The target, a gamma-glutamylcyclotransferase family protein from a Gammaproteobacteria bacterium: MHQVFVYGTLKFGFANHDKMLKEERFLGSYVTIDQYPLVITGPWNSPVMFPEPGIGDFVFGEVYEVNEIKLKQLDEFEYVNLPQGFRRIKLRVKSHTDEVLIVEAYMRLRKFIKDIRSEYISNYQDKNYVHESLRRVSK

The starting design, a 64-residue helical minibinder: MKKKKKKDKERKKLMKLFRLALELLSKSSSSSSSRESYQERAQELIEKITKLQKKLRKKRKKEE

Here is the predicted structure of the unmutated complex.
């Protein structure tokens, strides 16, 4: 079993949650122990965390427990097999009871991001994300 | 010294707000009848946390 920290569109109530994590065990809400840069990126208003601990803010997110099959599906969803895709990075997070977990999150190298549209944020709540299914529809 | 002690107090306040926000989010996931109330209260705290973190980042940049 794997513990995955999600901070963006995979969070409960956001665009990609139902597709990817609806059936997975929710472990709770957590905040990162280190600061991380979390920004909104173009052209689709995608939230992206950079693997640069100590820069930015402490980030709110959710932890889910997934098996190896689901983890591979998440890797494909996040394009882990491409050099410019996301990478699974280990980090420490804590709960409201100070429970510390070492979890994995999908982060992307800053050098592959050409369009940063926000300051550093601590909690992704933006509703302007353009879902992949909408990117090819001319309405 | 005085600046360091003030920073520690602000960091402690920030951590207390994190704990409260996380506690409310935990309650929202365990109670369907009160979920919206807990989520709204957590969102209000997270907005305060966001403002405080931005303020602390601006202070850190000026000191560097």
């Amino acid at each position: 079993m794997h513990q995955v920290f999600v901070y963006g569109t995979l969070k409960f109530g956001f665009a990609n949650h139902d597709k990817m994590l609806k059936e997975e065990r929710f472990l709770g809400s957590y905040v990162t122990i280190d600061q991380y840069p979390l920004v909104i990126t173009g052209p689709w208003n995608s939230p992206v965390m950079f693997p640069e601990p100590g820069i930015g803010d402490f980030v709110f997110g959710e932890v889910y427990e997934v098996n190896e099959i689901k983890l591979k599906q998440l890797d494909e969803f996040e394009y882990v097999n491409l050099p410019q895709g996301f990478r699974r990075i280990k980090l420490r997070v804590k709960s409201h009871t100070d429970e510390v977990l070492i979890v994995e999150a999908y982060m992307r190298l800053r050098k592959f991001i050409k369009d940063i549209r926000s300051e550093y944020i601590s909690n992704y709540q933006d509703k302007n994300y353009v879902h992949e299914s909408l990117r090819r529809v001319s309405k | 010294m005085k600046k360091k002690k003030k920073k520690d107090k602000e960091r402690k306040k920030l951590m207390k707000l994190f704990r409260l926000a996380l506690e409310l989010l935990s309650k929202s996931s365990s109670s369907s009848s009160s979920r919206e109330s807990y989520q709204e209260r957590a969102q209000e705290l997270i907005e305060k946390i966001t403002k405080l973190q931005k303020k602390l980042r601006k202070k850190r940049k000026k000191e560097e």

The site on the target included strand residues F26, G28, S29, Y30, V31, F60, E62, Y64, K94, S95 and D98, along with loop residues F12, Q35, D57, F58, H96, S122, N123 and Q125. Every structure and outcome here is a computer prediction, and none was measured in a lab. Each change was made on the best design so far, called the working design. At the outset, the binder could not be placed on the target with confidence.

The first design carried I46V, in the binder's second helix, where the isoleucine had no reliable contacts to describe. The predicted verdict was unchanged binding. With valine, one methyl group smaller, the binder's placement remained uncertain, and the starting design stayed.

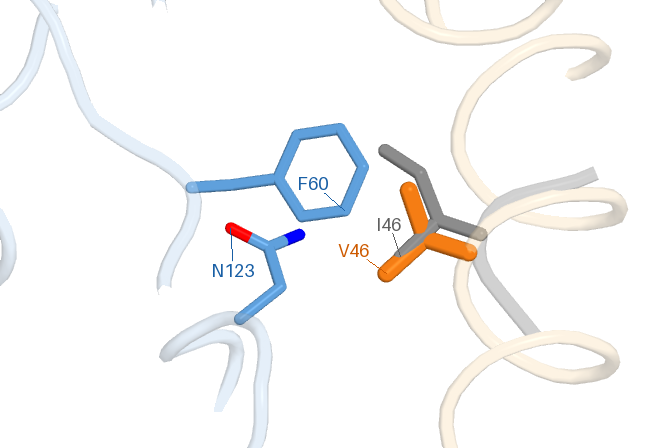
I46V near the target's F60 and N123, with the old side chain in gray, the new one in orange and target residues in blue. In every panel, a dashed line is a polar contact in that particular model; the discussion ignores those that don't recur across predictions.

Next came L25F, in the first helix, where the leucine likewise had no established partner. The prediction was no change in affinity. The aromatic ring did not settle the binder into a position, and leucine was retained.

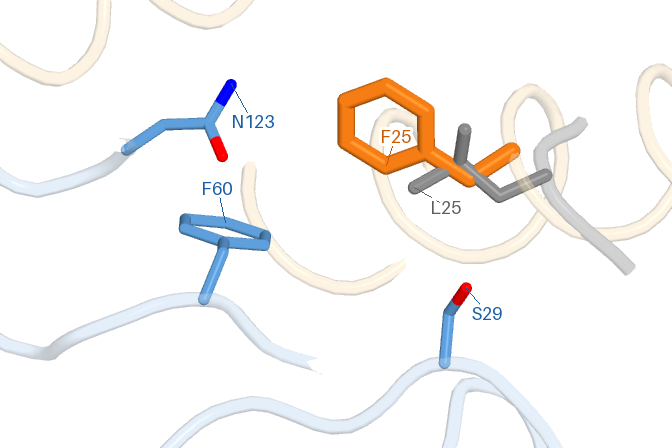
L25F with the target's S29, F60 and N123.

S29M replaced a small polar residue of the first helix, also without dependable contacts. The binder with this change was predicted to outbind the working design. It now had a credible pose, with the methionine packed against the target's F12 and F26. A long, flexible, nonpolar side chain can fit against aromatic rings that serine would struggle to reach, which probably gave the helix an anchor. S29M was carried forward.

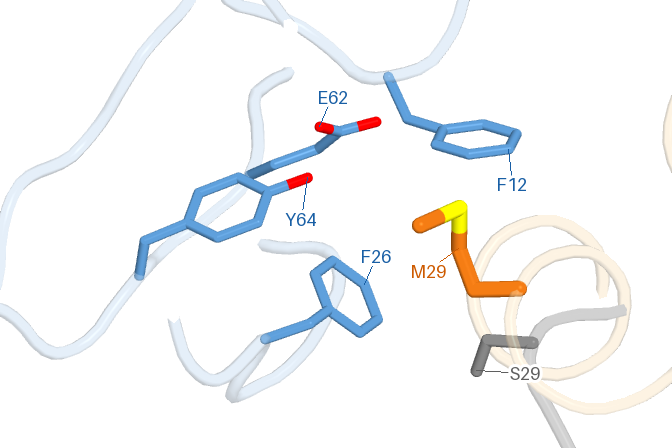
S29M with the target's F12, F26, E62 and Y64.

M15Q altered a first-helix methionine that only grazed the target's K94. Adding it was expected to make binding no different. The glutamine made no lasting contact, suggesting that this position contributed little either way. Methionine stayed.

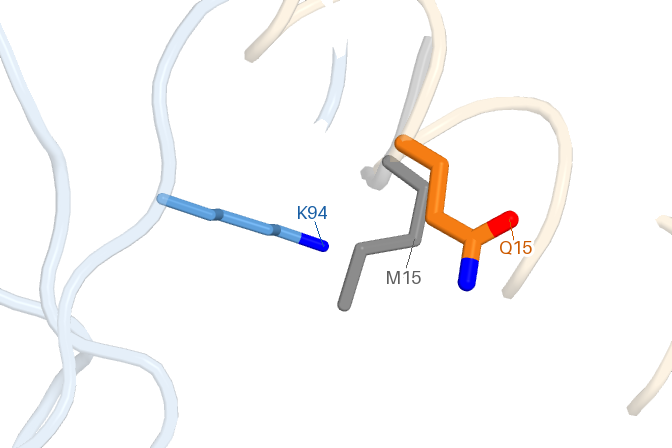
M15Q with the target's K94.

L25E put an acid in place of a leucine that now brushed the target's S29 and F60. Predicted affinity fell, and the binder's placement became uncertain again. A likely reason is that a charged group is costly to shield from water beside a phenylalanine ring, where a nonpolar side chain sits comfortably. The change was dropped.

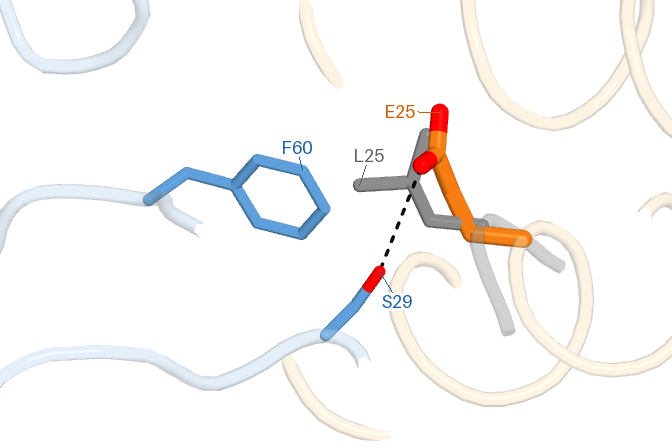
L25E with the target's S29 and F60.

In the second helix, Q53Y replaced a glutamine that lay against the target's D57 and hydrogen-bonded to the backbone of its F58. The model rated this a much better binder. The tyrosine packed against the target's F58 and Q35 and formed a hydrogen bond with Q35. Other contacts were lost: binder Q43's hydrogen bond to target Q125, binder I49's packing on target F60, and binder R57's salt bridge with target D57. Setting a broad ring against F58 apparently helped the binder find an arrangement worth those losses. Q53Y joined S29M in the working design.

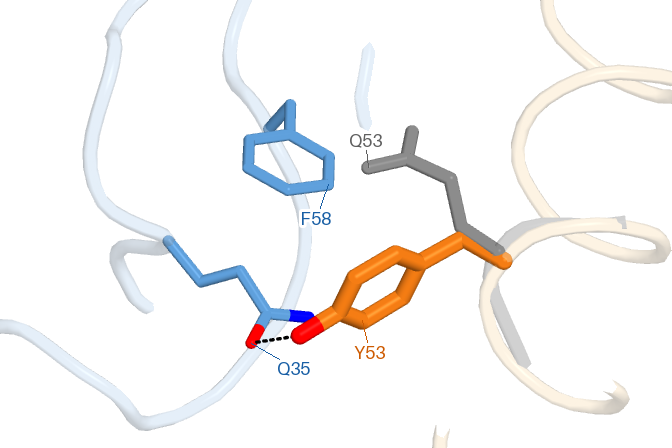
Q53Y with the target's Q35 and F58, the old binder laid onto the new pose.

R35Q changed a second-helix arginine that rested on the target's F12. The computed verdict was reduced binding. Glutamine still packed on F12, so the contacts alone did not explain the loss. Arginine's greater reach or its positive charge may suit the aromatic ring better, and it was retained.

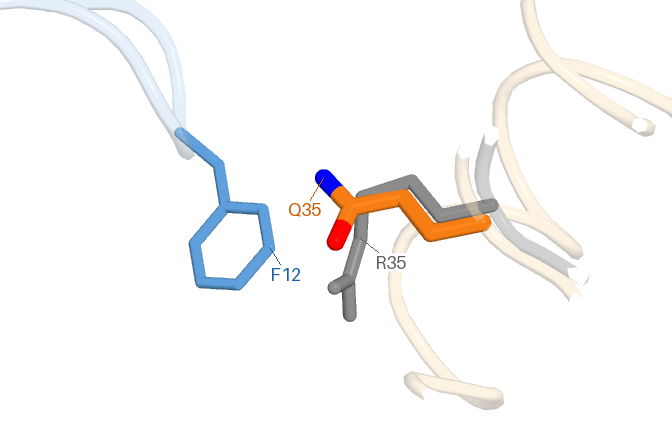
The binder's R35Q with the target's F12.

Y53K exchanged the tyrosine, with its packing on the target's F58 and Q35 and its hydrogen bond to Q35, for lysine. The predicted outcome was a large loss of affinity. The binder could no longer be positioned reliably, suggesting that this pose leaned heavily on the ring and that a slender, flexible chain was a poor substitute. Tyrosine stayed.

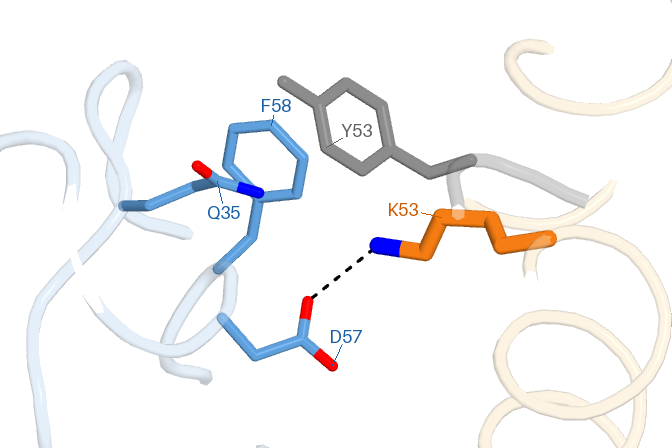
Y53K with the target's Q35, D57 and F58.

Back in the first helix, S26D replaced a serine that made only glancing contact with the target's S29. This binder was predicted to outperform the working design. The aspartate hydrogen-bonded to the backbone and side chain of the target's S29, and to its H96. A carboxylate can accept hydrogen bonds from several directions, so it probably tied the helix to both strand and loop where serine had fallen short. S26D was kept, alongside S29M and Q53Y.

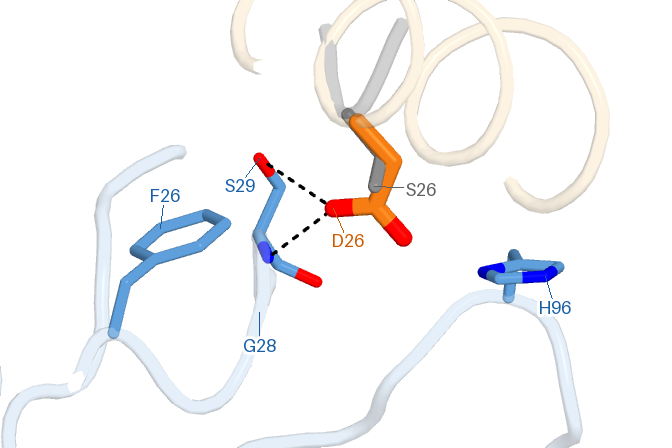
The binder's S26D with the target's F26, G28, S29 and H96.

L22F enlarged a first-helix leucine nestled among the target's S29, Y30, V31, F60, S95 and H96. The change was expected to make binding far weaker, and it left the binder without a dependable pose. Leucine seems to have filled this space closely, leaving no room for a larger, rigid ring. It remained in place.

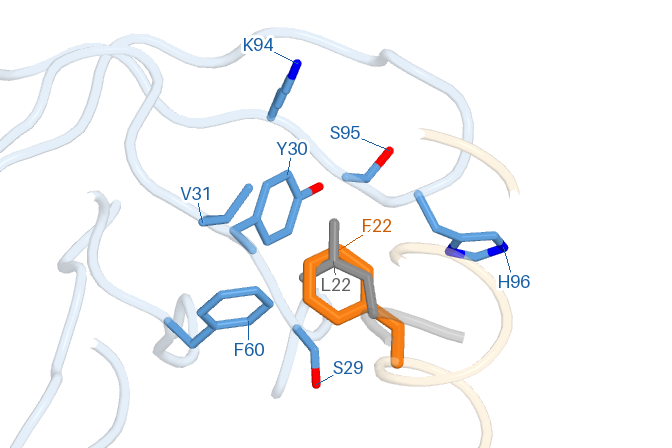
L22F with the target's S29, Y30, V31, F60, K94, S95 and H96.

I49V shortened a second-helix isoleucine that just reached the target's F60. Modelled affinity was reduced. Valine had no consistent contact with the target, so even that light touch may have been useful, although the isoleucine could also have supported packing between the binder's own helices. The change was set aside.

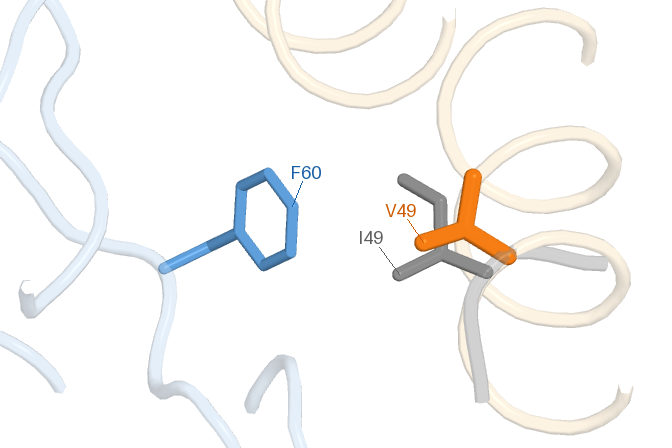
I49V with the target's F60.

E23I swapped a first-helix glutamate lying against the target's H96 for a branched, nonpolar residue. By the prediction, this was probably a neutral change. Isoleucine packed on H96 too, which suggested that the contact did not depend on the charge. The working design kept glutamate.

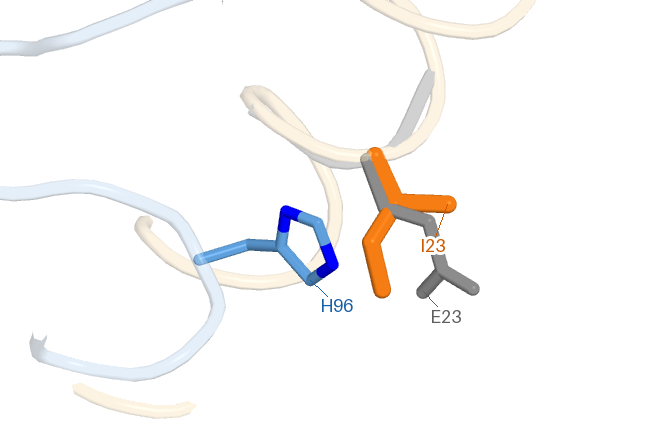
E23I with the target's H96.

R19Y replaced a first-helix arginine that formed a salt bridge with the target's D98. The predicted verdict was weaker binding. Tyrosine hydrogen-bonded to D98 and packed against the target's H96, but these contacts apparently did not make up for losing the pairing of opposite charges. Arginine stayed.

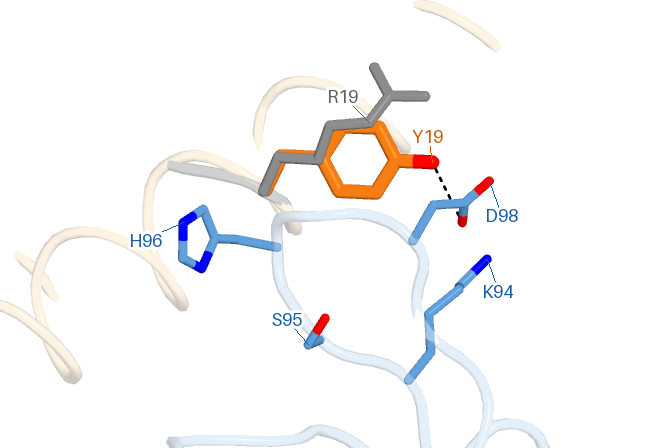
R19Y with the target's K94, S95, H96 and D98.

Y53K was then tried on the working design that included S26D, where the tyrosine packed on the target's F58 but no longer bonded to its Q35. The prediction was a loss of affinity, though a smaller one than before. This time the binder held a pose, perhaps steadied by its D26. Lysine packed on F58 and formed a salt bridge with the target's D57, while binder R19 gained contact with target H96. Even so, a thin chain probably covered F58 less well than a ring, and tyrosine was retained.

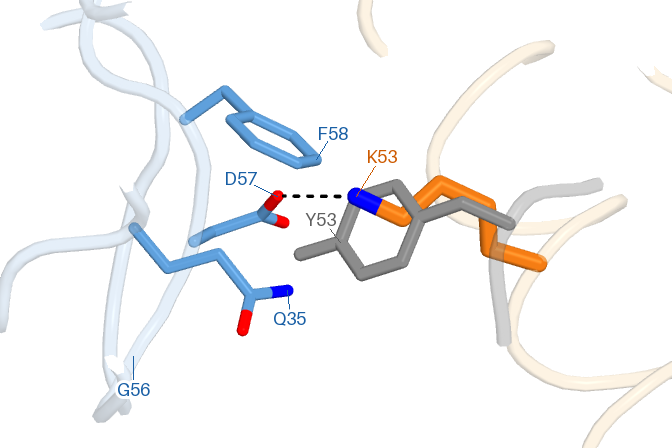
Y53K with the target's Q35, G56, D57 and F58.

Y53R offered a different positive side chain in place of the same tyrosine on the target's F58. This binder was predicted to match the working design. Like lysine, arginine packed on F58 and formed a salt bridge with the target's D57. Its flat guanidinium group may stand in for a ring more effectively than lysine's tip or the smaller amide of the original glutamine. With no clear gain, tyrosine stayed.

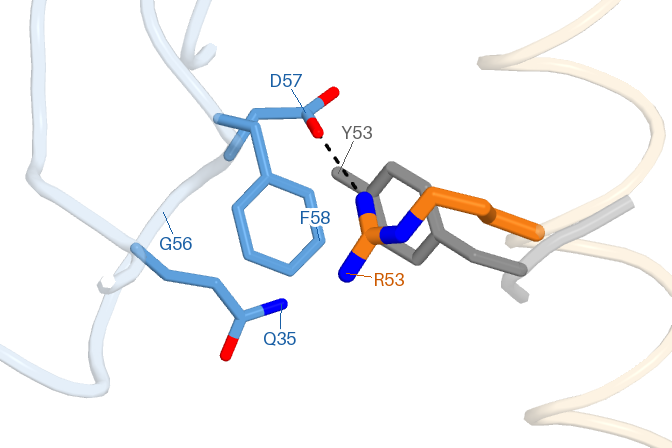
Y53R with the target's Q35, G56, D57 and F58.

L25F was revisited, now with the leucine packed against the target's F60. Adding it was expected to leave binding about the same. Phenylalanine also packed on F60, and elsewhere binder R19 gained contact with target H96 and binder Q43 a hydrogen bond to target Q125. These additions brought no evident benefit. Either nonpolar residue seemed adequate at position 25, and leucine was kept.

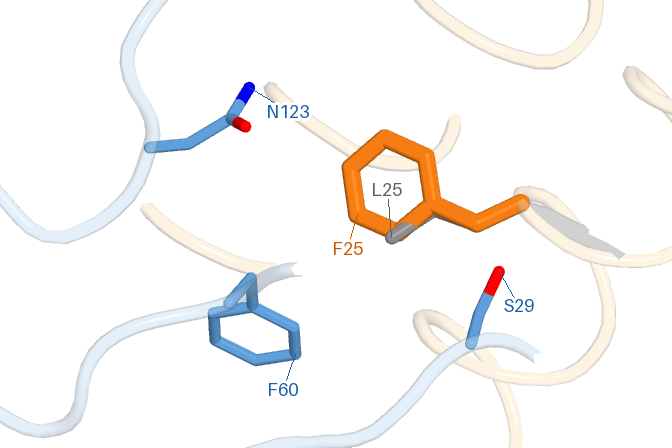
L25F with the target's S29, F60 and N123.

The best design overall combined S29M, Q53Y and S26D. It had a confidently modelled interface and was predicted to bind far better than the starting design.

Its sequence: MKKKKKKDKERKKLMKLFRLALELLDKSMSSSSSRESYQERAQELIEKITKLYKKLRKKRKKEE

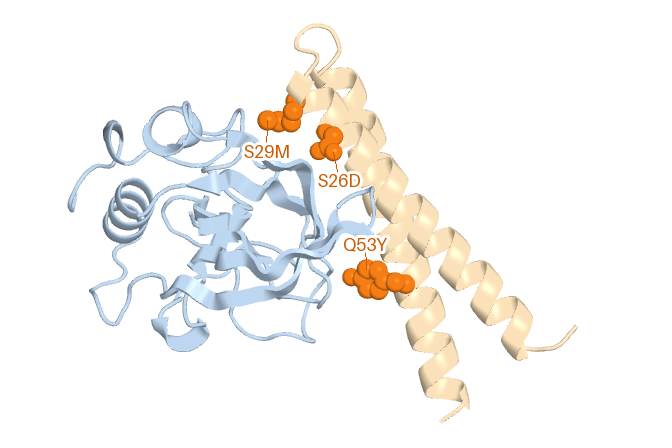
The whole final complex, with the target in pale blue, the binder in pale orange and the side chains that differ from the start as orange spheres.

For this target, the predictions favored a nonpolar core along the binder's first helix. Leucine suited position 22, in the space around the target's Y30, V31 and F60, while position 25 accepted leucine or phenylalanine against F60. Methionine at 29 reached the target's F12 and F26. The binder's F18 also packed on the target's V31, F58 and F60, and its A21 on F60, though neither was varied. Around this core, the favored polar residues were aspartate at 26, bonding to the target's S29 and H96, and arginine at 19, paired with its D98.

On the second helix, the predictions favored a broad, flat side chain at 53, tyrosine or arginine, against the target's F58. They also preferred arginine at 35 against the target's F12, and isoleucine at 49 near its F60. The binder's I46 packed on the target's F60 and N123, and its Q43 met N123 and Q125, but the needs of those positions were not established. Positions 15 and 23 tolerated the changes tried.

The predictions argued most strongly against phenylalanine at 22 and lysine at 53. They also disfavored glutamate at 25, tyrosine at 19, and shortening 35 to glutamine or 49 to valine. Extra contacts did not by themselves raise predicted affinity; the gains came where a side chain's shape and chemistry appeared to match the patch of target in front of it.